Biochemist: The target is a bacterial DUF2958 domain-containing protein, with this sequence: MKLLTKEILEKLPPLYSQENEKDPMVICKFFYPDFSWTWYAIEFDGKDTFFGLVDGDEEELGYFTLSELQSNRGKLGLPIERDRFFTPRRLSETKKA

The starting minibinder is: SLEKYRKRFKSLKKTMMSYLNEEAKNSKNKEKVNEAIDDFSDRYDFVAEHAMKLLEKLEDEKEIKKKFDAHVSVLEGKFSYILSIIKANQ

The predicted pose of the binder on its target:
């Protein structure tokens, strides 16, 4: 599965563009089908670096890379996917389900 | 042989797709629901093929069954998610 499409790239604002926003917009979600980690992308540098929410062993805001997402594999060796049915929403709304 | 596992993936897909297509009849947003079912079908085939390639490298039947069951669990999770998308559009 392609993690970034032209549509997603056009929606992702640059790094630091939401730095003064208390509740920034999350644009897309990446996940393992065979592991528990999830990434919520807020900003992207247009090349490789995201800023967003990393929901792993703990939930933390931080940086992660497209290269890491593309190379990572879960417990069964399955690649990371993008949730095609995720719609952009405020960071505070990402856990409402 | 591994052919029994290939047949089990085929049978499981038929059952899951039949259920999703039946639920889709009640849909208010046919385009979104049909896209979700098509995506599920593509993701199912990818996972099943990945599983068969992994199983072909194993010799121990106990380990083969364990890996098969784990891939079925992944497919059940994907099924559950797509079903939730369909039901949200009823």
């Amino acid at each position: 599965m392609k993690l970034l499409t032209k549509e997603i790239l056009e929606k992702l604002p640059p790094l630091y563009s939401q730095e003064n926003e208390k509740d920034p917009m999350v644009i897309c979600k990446f996940f393992y089908p065979d592991f528990s980690w999830t990434w919520y992308a807020i900003e992207f540098d247009g090349k490789d670096t995201f800023f967003g929410l990393v929901d792993g062993d703990e939930e933390e805001l931080g940086y992660f890379t497209l290269s890491e997402l593309q190379s990572n594999r879960g417990k069964l060796g399955l690649p990371i996917e993008r949730d095609r049915f995720f719609t952009p929403r405020r960071l505070s709304e990402t856990k409402k389900a | 042989s591994l052919e029994k596992y290939r047949k089990r993936f085929k049978s499981l897909k038929k059952t899951m797709m039949s259920y999703l297509n039946e639920e889709a009849k009640n849909s208010k947003n046919k385009e979104k629901v049909n896209e979700a079912i098509d995506d599920f079908s593509d993701r199912y085939d990818f996972v099943a093929e990945h599983a068969m390639k992994l199983l072909e490298k194993l010799e121990d039947e106990k380990e083969i069954k364990k890996k098969f069951d784990a891939h079925v669990s992944v497919l059940e999770g994907k099924f559950s998610y797509i079903l939730s998308i369909i039901k949200a559009n009823q």

Structural biologist: Every structure and change in binding discussed here is computed rather than measured.

Biochemist: What happens with Ala36Leu and Lys78Asn in the binder?

Structural biologist: That mutant is a much poorer predicted binder. In the parent sequence, Ala36 on helix 2 rests against target Phe85, and Lys78 on helix 3 forms a salt bridge with target Glu81. The mutant cannot be placed reliably, so crowding and lost charge pairing are only possible causes.

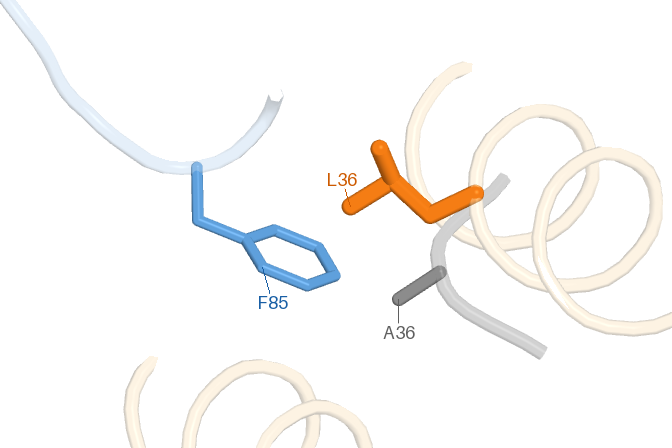
Ala36Leu beside target Phe85, with the old side chain gray, the new one orange and the target blue. Only one of the repeated predictions is pictured each time, with dashes for its possible hydrogen bonds; only those that persist from model to model count as bonds in the text.

Biochemist: And Lys78Ser alone?

Structural biologist: It gives a poorer predicted binder. Short, neutral serine makes no lasting target contact, which suggests that the bridge to target Glu81 is useful.

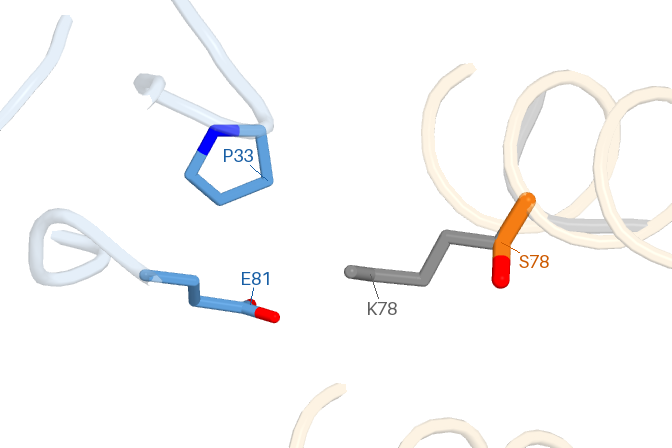
Lys78Ser with target Pro33 and Glu81.

Biochemist: What about Val74Tyr, on helix 3?

Structural biologist: This is a far poorer predicted binder. Valine nestles against target Pro33, Asp34 and Leu78, whereas tyrosine leaves the binding arrangement uncertain. Its ring may be too large for the space.

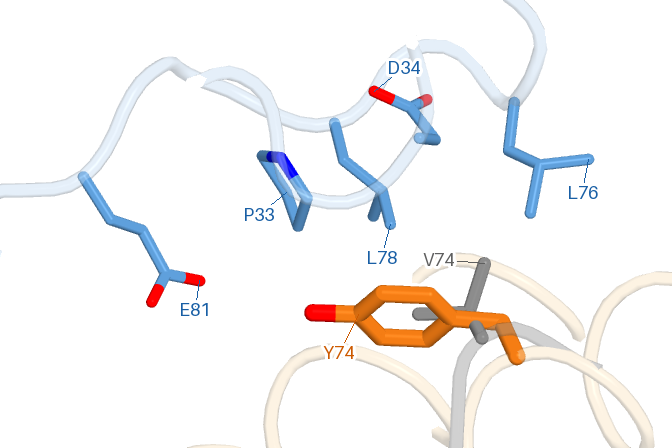
Val74Tyr among target Pro33, Asp34, Leu76, Leu78 and Glu81.

Biochemist: Suppose Val74Met comes with Ile85Val?

Structural biologist: The pair makes a much poorer predicted binder, with no dependable placement. Methionine lengthens the side chain facing target Pro33, while valine shortens the helix 3 residue touching target Phe85. Either could spoil the fit.

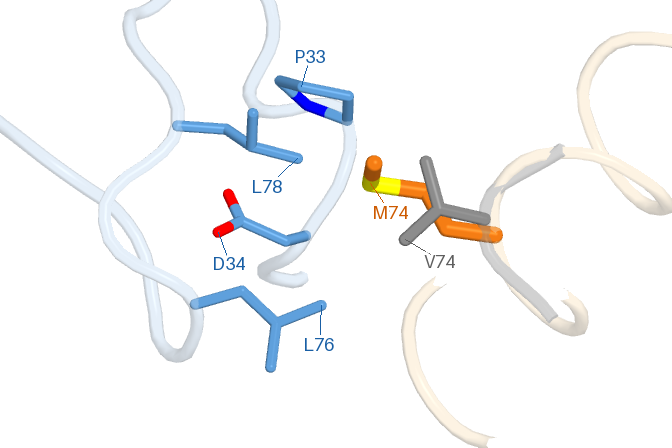
Val74Met overlaid on the parent sequence's pose, near target Pro33, Asp34, Leu76 and Leu78.

Biochemist: How does Arg43Tyr fare, on helix 2?

Structural biologist: It is a poorer predicted binder. Arginine only grazes target Met1 and Glu81; tyrosine lies against that glutamate and hydrogen-bonds to it. However, binder Asp39, Val47 and Val74 lose contact with target Phe85, Leu78 and Asp34, respectively, which may outweigh the gain.

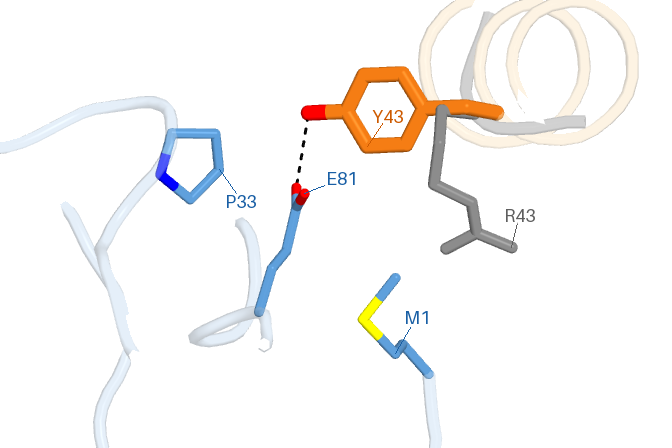
Arg43Tyr with target Met1, Pro33 and Glu81.

Biochemist: What do His50Ser and His71Val do together?

Structural biologist: They yield a far poorer predicted binder. His50, on helix 2, hydrogen-bonds to the backbone of target Leu76 and Gly77 and leans on Gly77 and Leu78. His71, on helix 3, touches target Leu76. Smaller residues may leave that loop unsupported, but the mutant's position is too uncertain to tell.

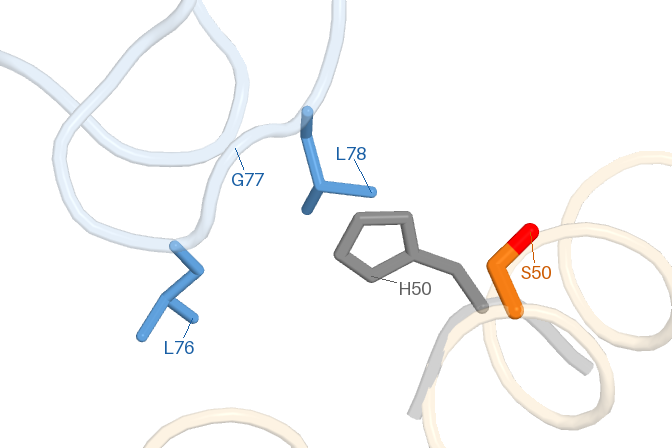
His50Ser overlaid on the parent sequence's pose, beside target Leu76, Gly77 and Leu78.

Biochemist: And His50Gln with His71Asn?

Structural biologist: The result is a poorer predicted binder. Gln50 still meets target Leu78 but lacks the backbone hydrogen bonds, and Asn71 hardly reaches target Leu76. Polarity alone apparently cannot replace the histidines' fit.

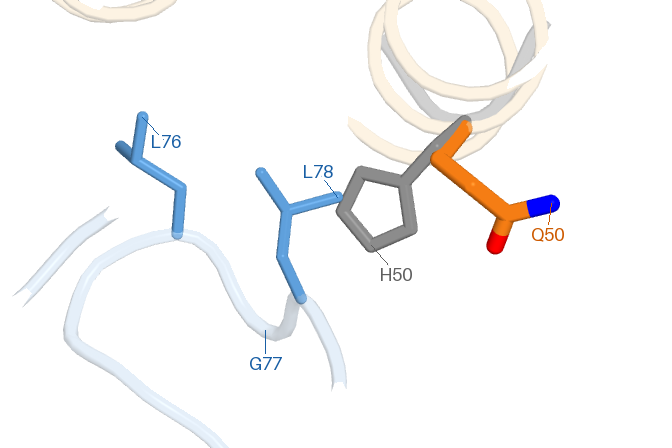
His50Gln with target Leu76, Gly77 and Leu78.

Biochemist: What does Glu35Asn do, on helix 2?

Structural biologist: Predicted binding is about the same. The salt bridge to target Arg84 disappears with nothing in its place, so it seems dispensable here. The parent sequence is still the starting one.

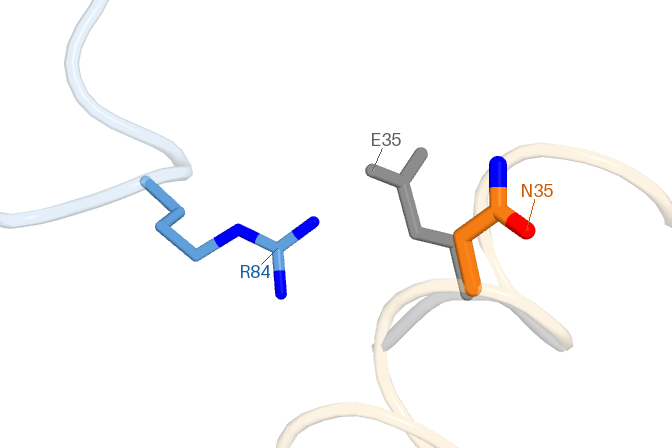
Glu35Asn beside target Arg84.

Biochemist: How about Arg43Asn with Phe46Met?

Structural biologist: That is a much poorer predicted binder. Asn43 hydrogen-bonds to target Glu81, but Met46 merely brushes that residue, giving up phenylalanine's packing against target Leu78 and Pro79. Along the same helix, Glu35, Asp39 and Val47 lose contacts with target Arg84, Phe85 and Leu78, respectively. Neither edit can be blamed separately.

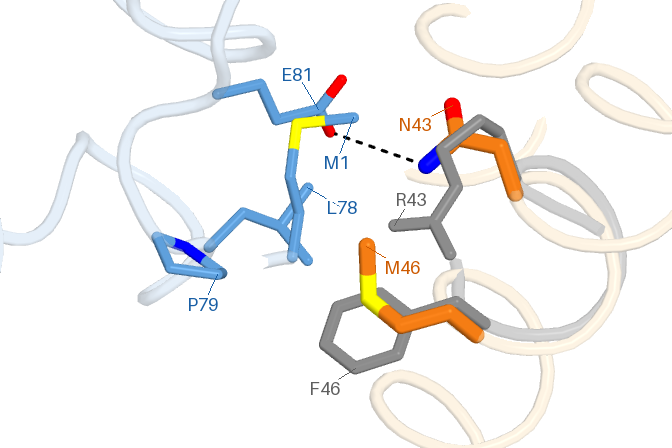
Phe46Met and Arg43Asn with target Met1, Leu78, Pro79 and Glu81.

Biochemist: And Arg43Phe with His71Phe?

Structural biologist: This mutant is a better predicted binder and becomes the parent sequence. Phe43 settles against target Pro33 and Glu81, while Phe71 reaches target Leu78 as well as Leu76. The added nonpolar packing plausibly outweighs what is lost: binder Asp39 and Ile82 stop packing against target Arg84 and Phe85, respectively, and binder His50 loses its hydrogen bond to target Gly77. The credit belongs to the pair.

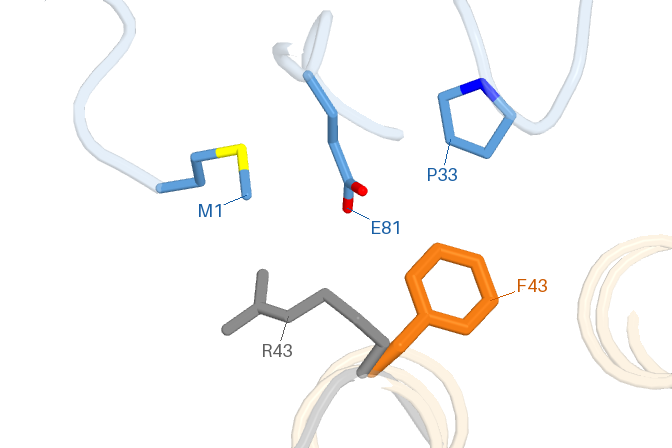
Arg43Phe with target Met1, Pro33 and Glu81.

Biochemist: What follows from Lys65Asp, on helix 3?

Structural biologist: It is a comparable predicted binder and is not kept. Neither residue steadily contacts the target, probably explaining why reversing the charge matters little.

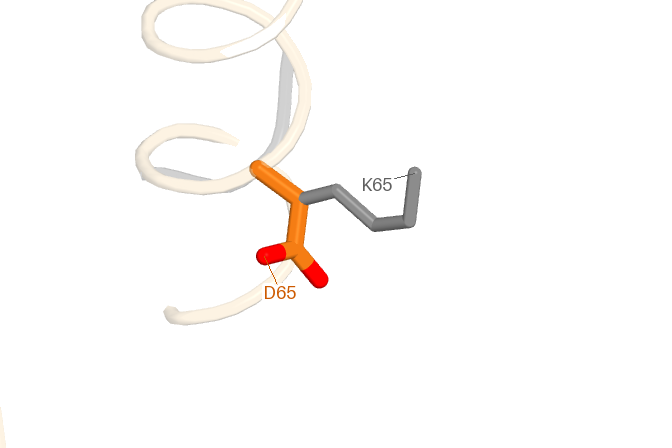
Lys65Asp, with no target residue close enough to draw.

Biochemist: What about Phe71Trp with Tyr81His?

Structural biologist: Together they make a far poorer predicted binder, without a trustworthy pose. Tryptophan might crowd target Leu76 and Leu78, where phenylalanine fits. Histidine might fail to replace Tyr81 on helix 3, which hydrogen-bonds to target Asp83 and lies against both it and Phe85.

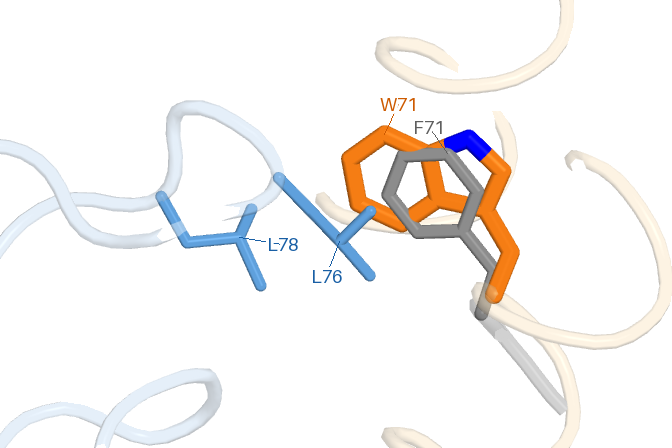
Phe71Trp beside target Leu76 and Leu78.

Biochemist: How does Lys78Arg fare?

Structural biologist: It is a better predicted binder, and the edit joins the parent sequence. With Phe43 and Phe71 present, Lys78 scarcely touches target Glu81; arginine forms a salt bridge, perhaps through its longer reach and broader charged group. Binder Ile82 also regains contact with target Phe85.

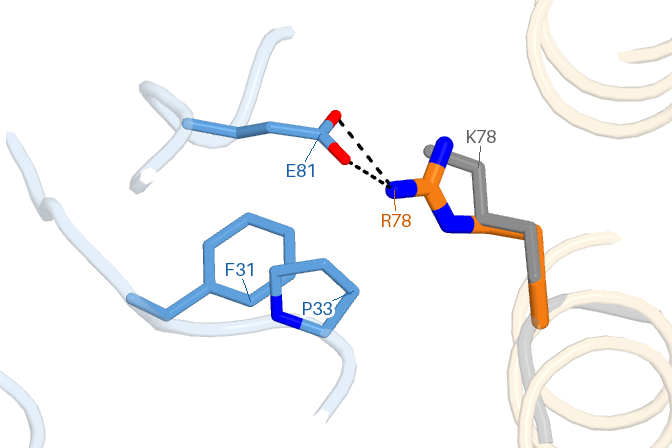
Lys78Arg with target Phe31, Pro33 and Glu81.

Biochemist: Suppose Glu35His accompanies Phe43Tyr?

Structural biologist: A much poorer predicted binder results. His35 loses the bridge to target Arg84 and most contact with Phe85. Tyr43 hydrogen-bonds to target Glu81 but leaves Pro33, while binder Phe71 picks up target Leu78. Tyrosine's hydroxyl may again be a poor fit, though this pair cannot isolate it.

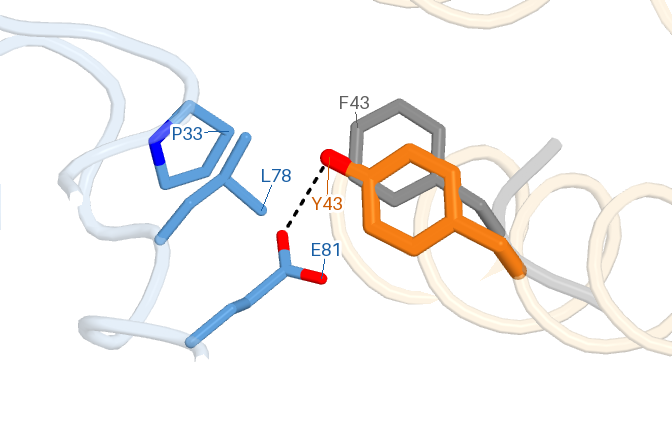
Phe43Tyr with target Pro33, Leu78 and Glu81.

Biochemist: And Asp38Glu, on helix 2?

Structural biologist: Predicted binding is essentially unchanged, so Asp38 stays. The charge is conserved, and neither side chain consistently engages the target.

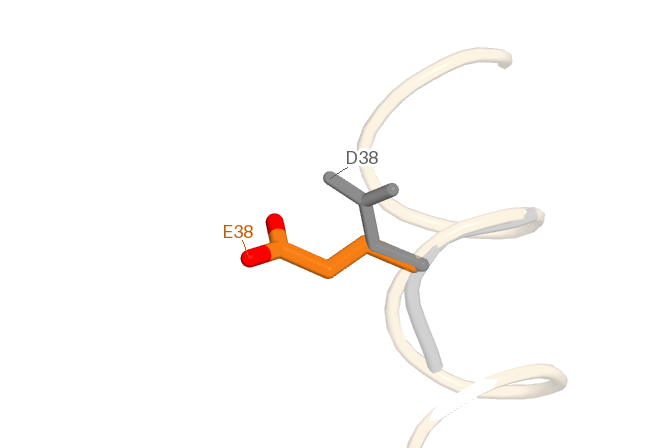
Asp38Glu, with no target residue near enough to show.

Biochemist: What do Phe71Tyr and Arg78Leu do?

Structural biologist: They give a far poorer predicted binder. Tyr71 stays against target Leu76 and adds a hydrogen bond to its backbone, but uncharged Leu78 abandons target Glu81. Binder Glu35 loses target Arg84 and Phe85, and binder Tyr81 also loses that phenylalanine. The new bond apparently cannot compensate.

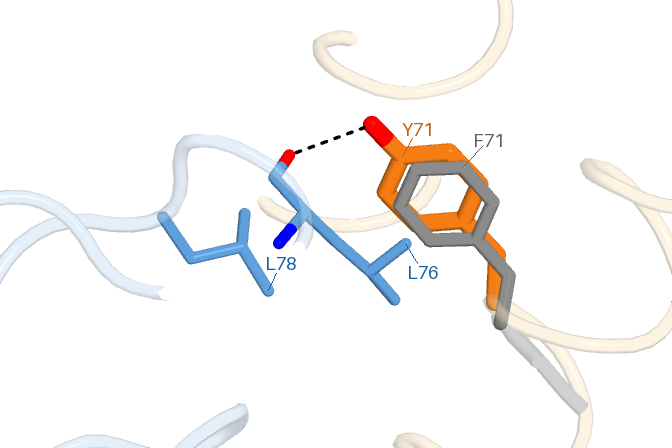
Phe71Tyr beside target Leu76 and Leu78.

Biochemist: What about Phe43Leu alone?

Structural biologist: It is a much poorer predicted binder. Leucine misses target Pro33 and only skims Glu81, while binder Glu35, Asp39 and Ile82 all lose target Phe85. This single edit suggests that the ring both fills its own site and helps seat the wider interface.

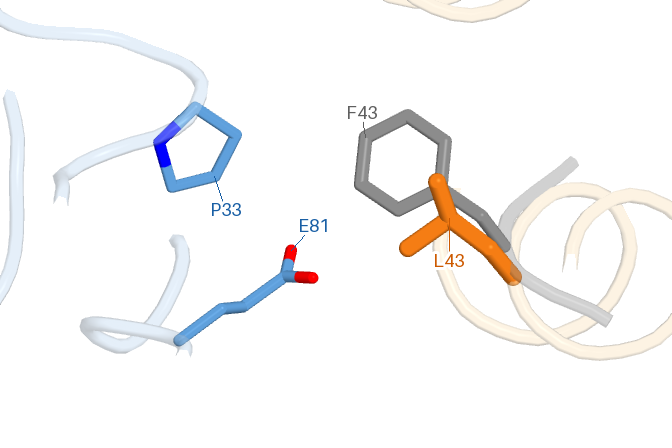
Phe43Leu with target Pro33 and Glu81.

Biochemist: And Asp39Glu with Arg78Lys?

Structural biologist: That mutant is a far poorer predicted binder. The longer Glu39, on helix 2, touches target Arg84 and Phe85 but lacks aspartate's salt bridge to that arginine. Lys78 still pairs with target Glu81, yet binder Glu35 and Ile82 lose target Phe85. Both edits conserve charge, so geometry probably matters.

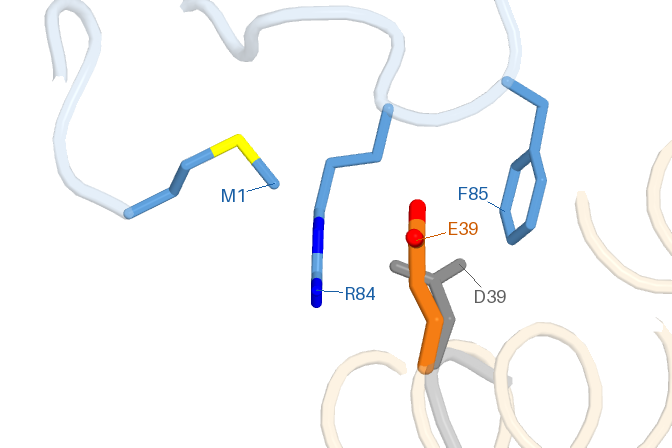
Asp39Glu with target Met1, Arg84 and Phe85.

Biochemist: Which design comes out best overall?

Structural biologist: The one carrying Arg43Phe, His71Phe and Lys78Arg, a far better predicted binder than the start, with a confidently modelled interface: SLEKYRKRFKSLKKTMMSYLNEEAKNSKNKEKVNEAIDDFSDFYDFVAEHAMKLLEKLEDEKEIKKKFDAFVSVLEGRFSYILSIIKANQ

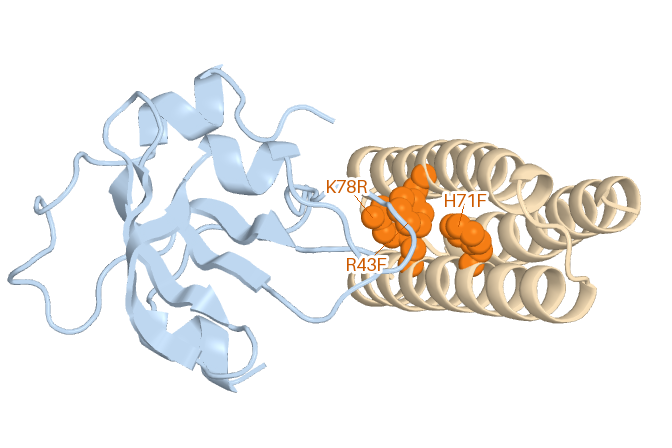
The final complex, with the target pale blue, the binder pale orange and the Arg43Phe, His71Phe and Lys78Arg side chains as orange spheres.

Biochemist: What does this target want from a binder?

Structural biologist: The predictions favor closely fitted, largely nonpolar packing against its loops. Binder Phe43 and compact Val74 cover target Pro33, while binder Phe46, Val47, Ala70 and Phe71 cover target Leu76, Leu78 and Pro79. Binder Ala36, Tyr81, Ile82 and Ile85 gather around target Phe85.

They also favor well-placed polar partners on the binder: Arg78 for target Glu81, Asp39 for target Arg84, His50 for the backbone of target Leu76, and Tyr81 for target Asp83. Of these, only position 78 is tested by single edits.

On the binder, they disfavor tyrosine or leucine at 43, tyrosine's bulk at 74 and losing the positive charge at 78. They also argue against gaining a hydrogen bond at the expense of the surrounding packing.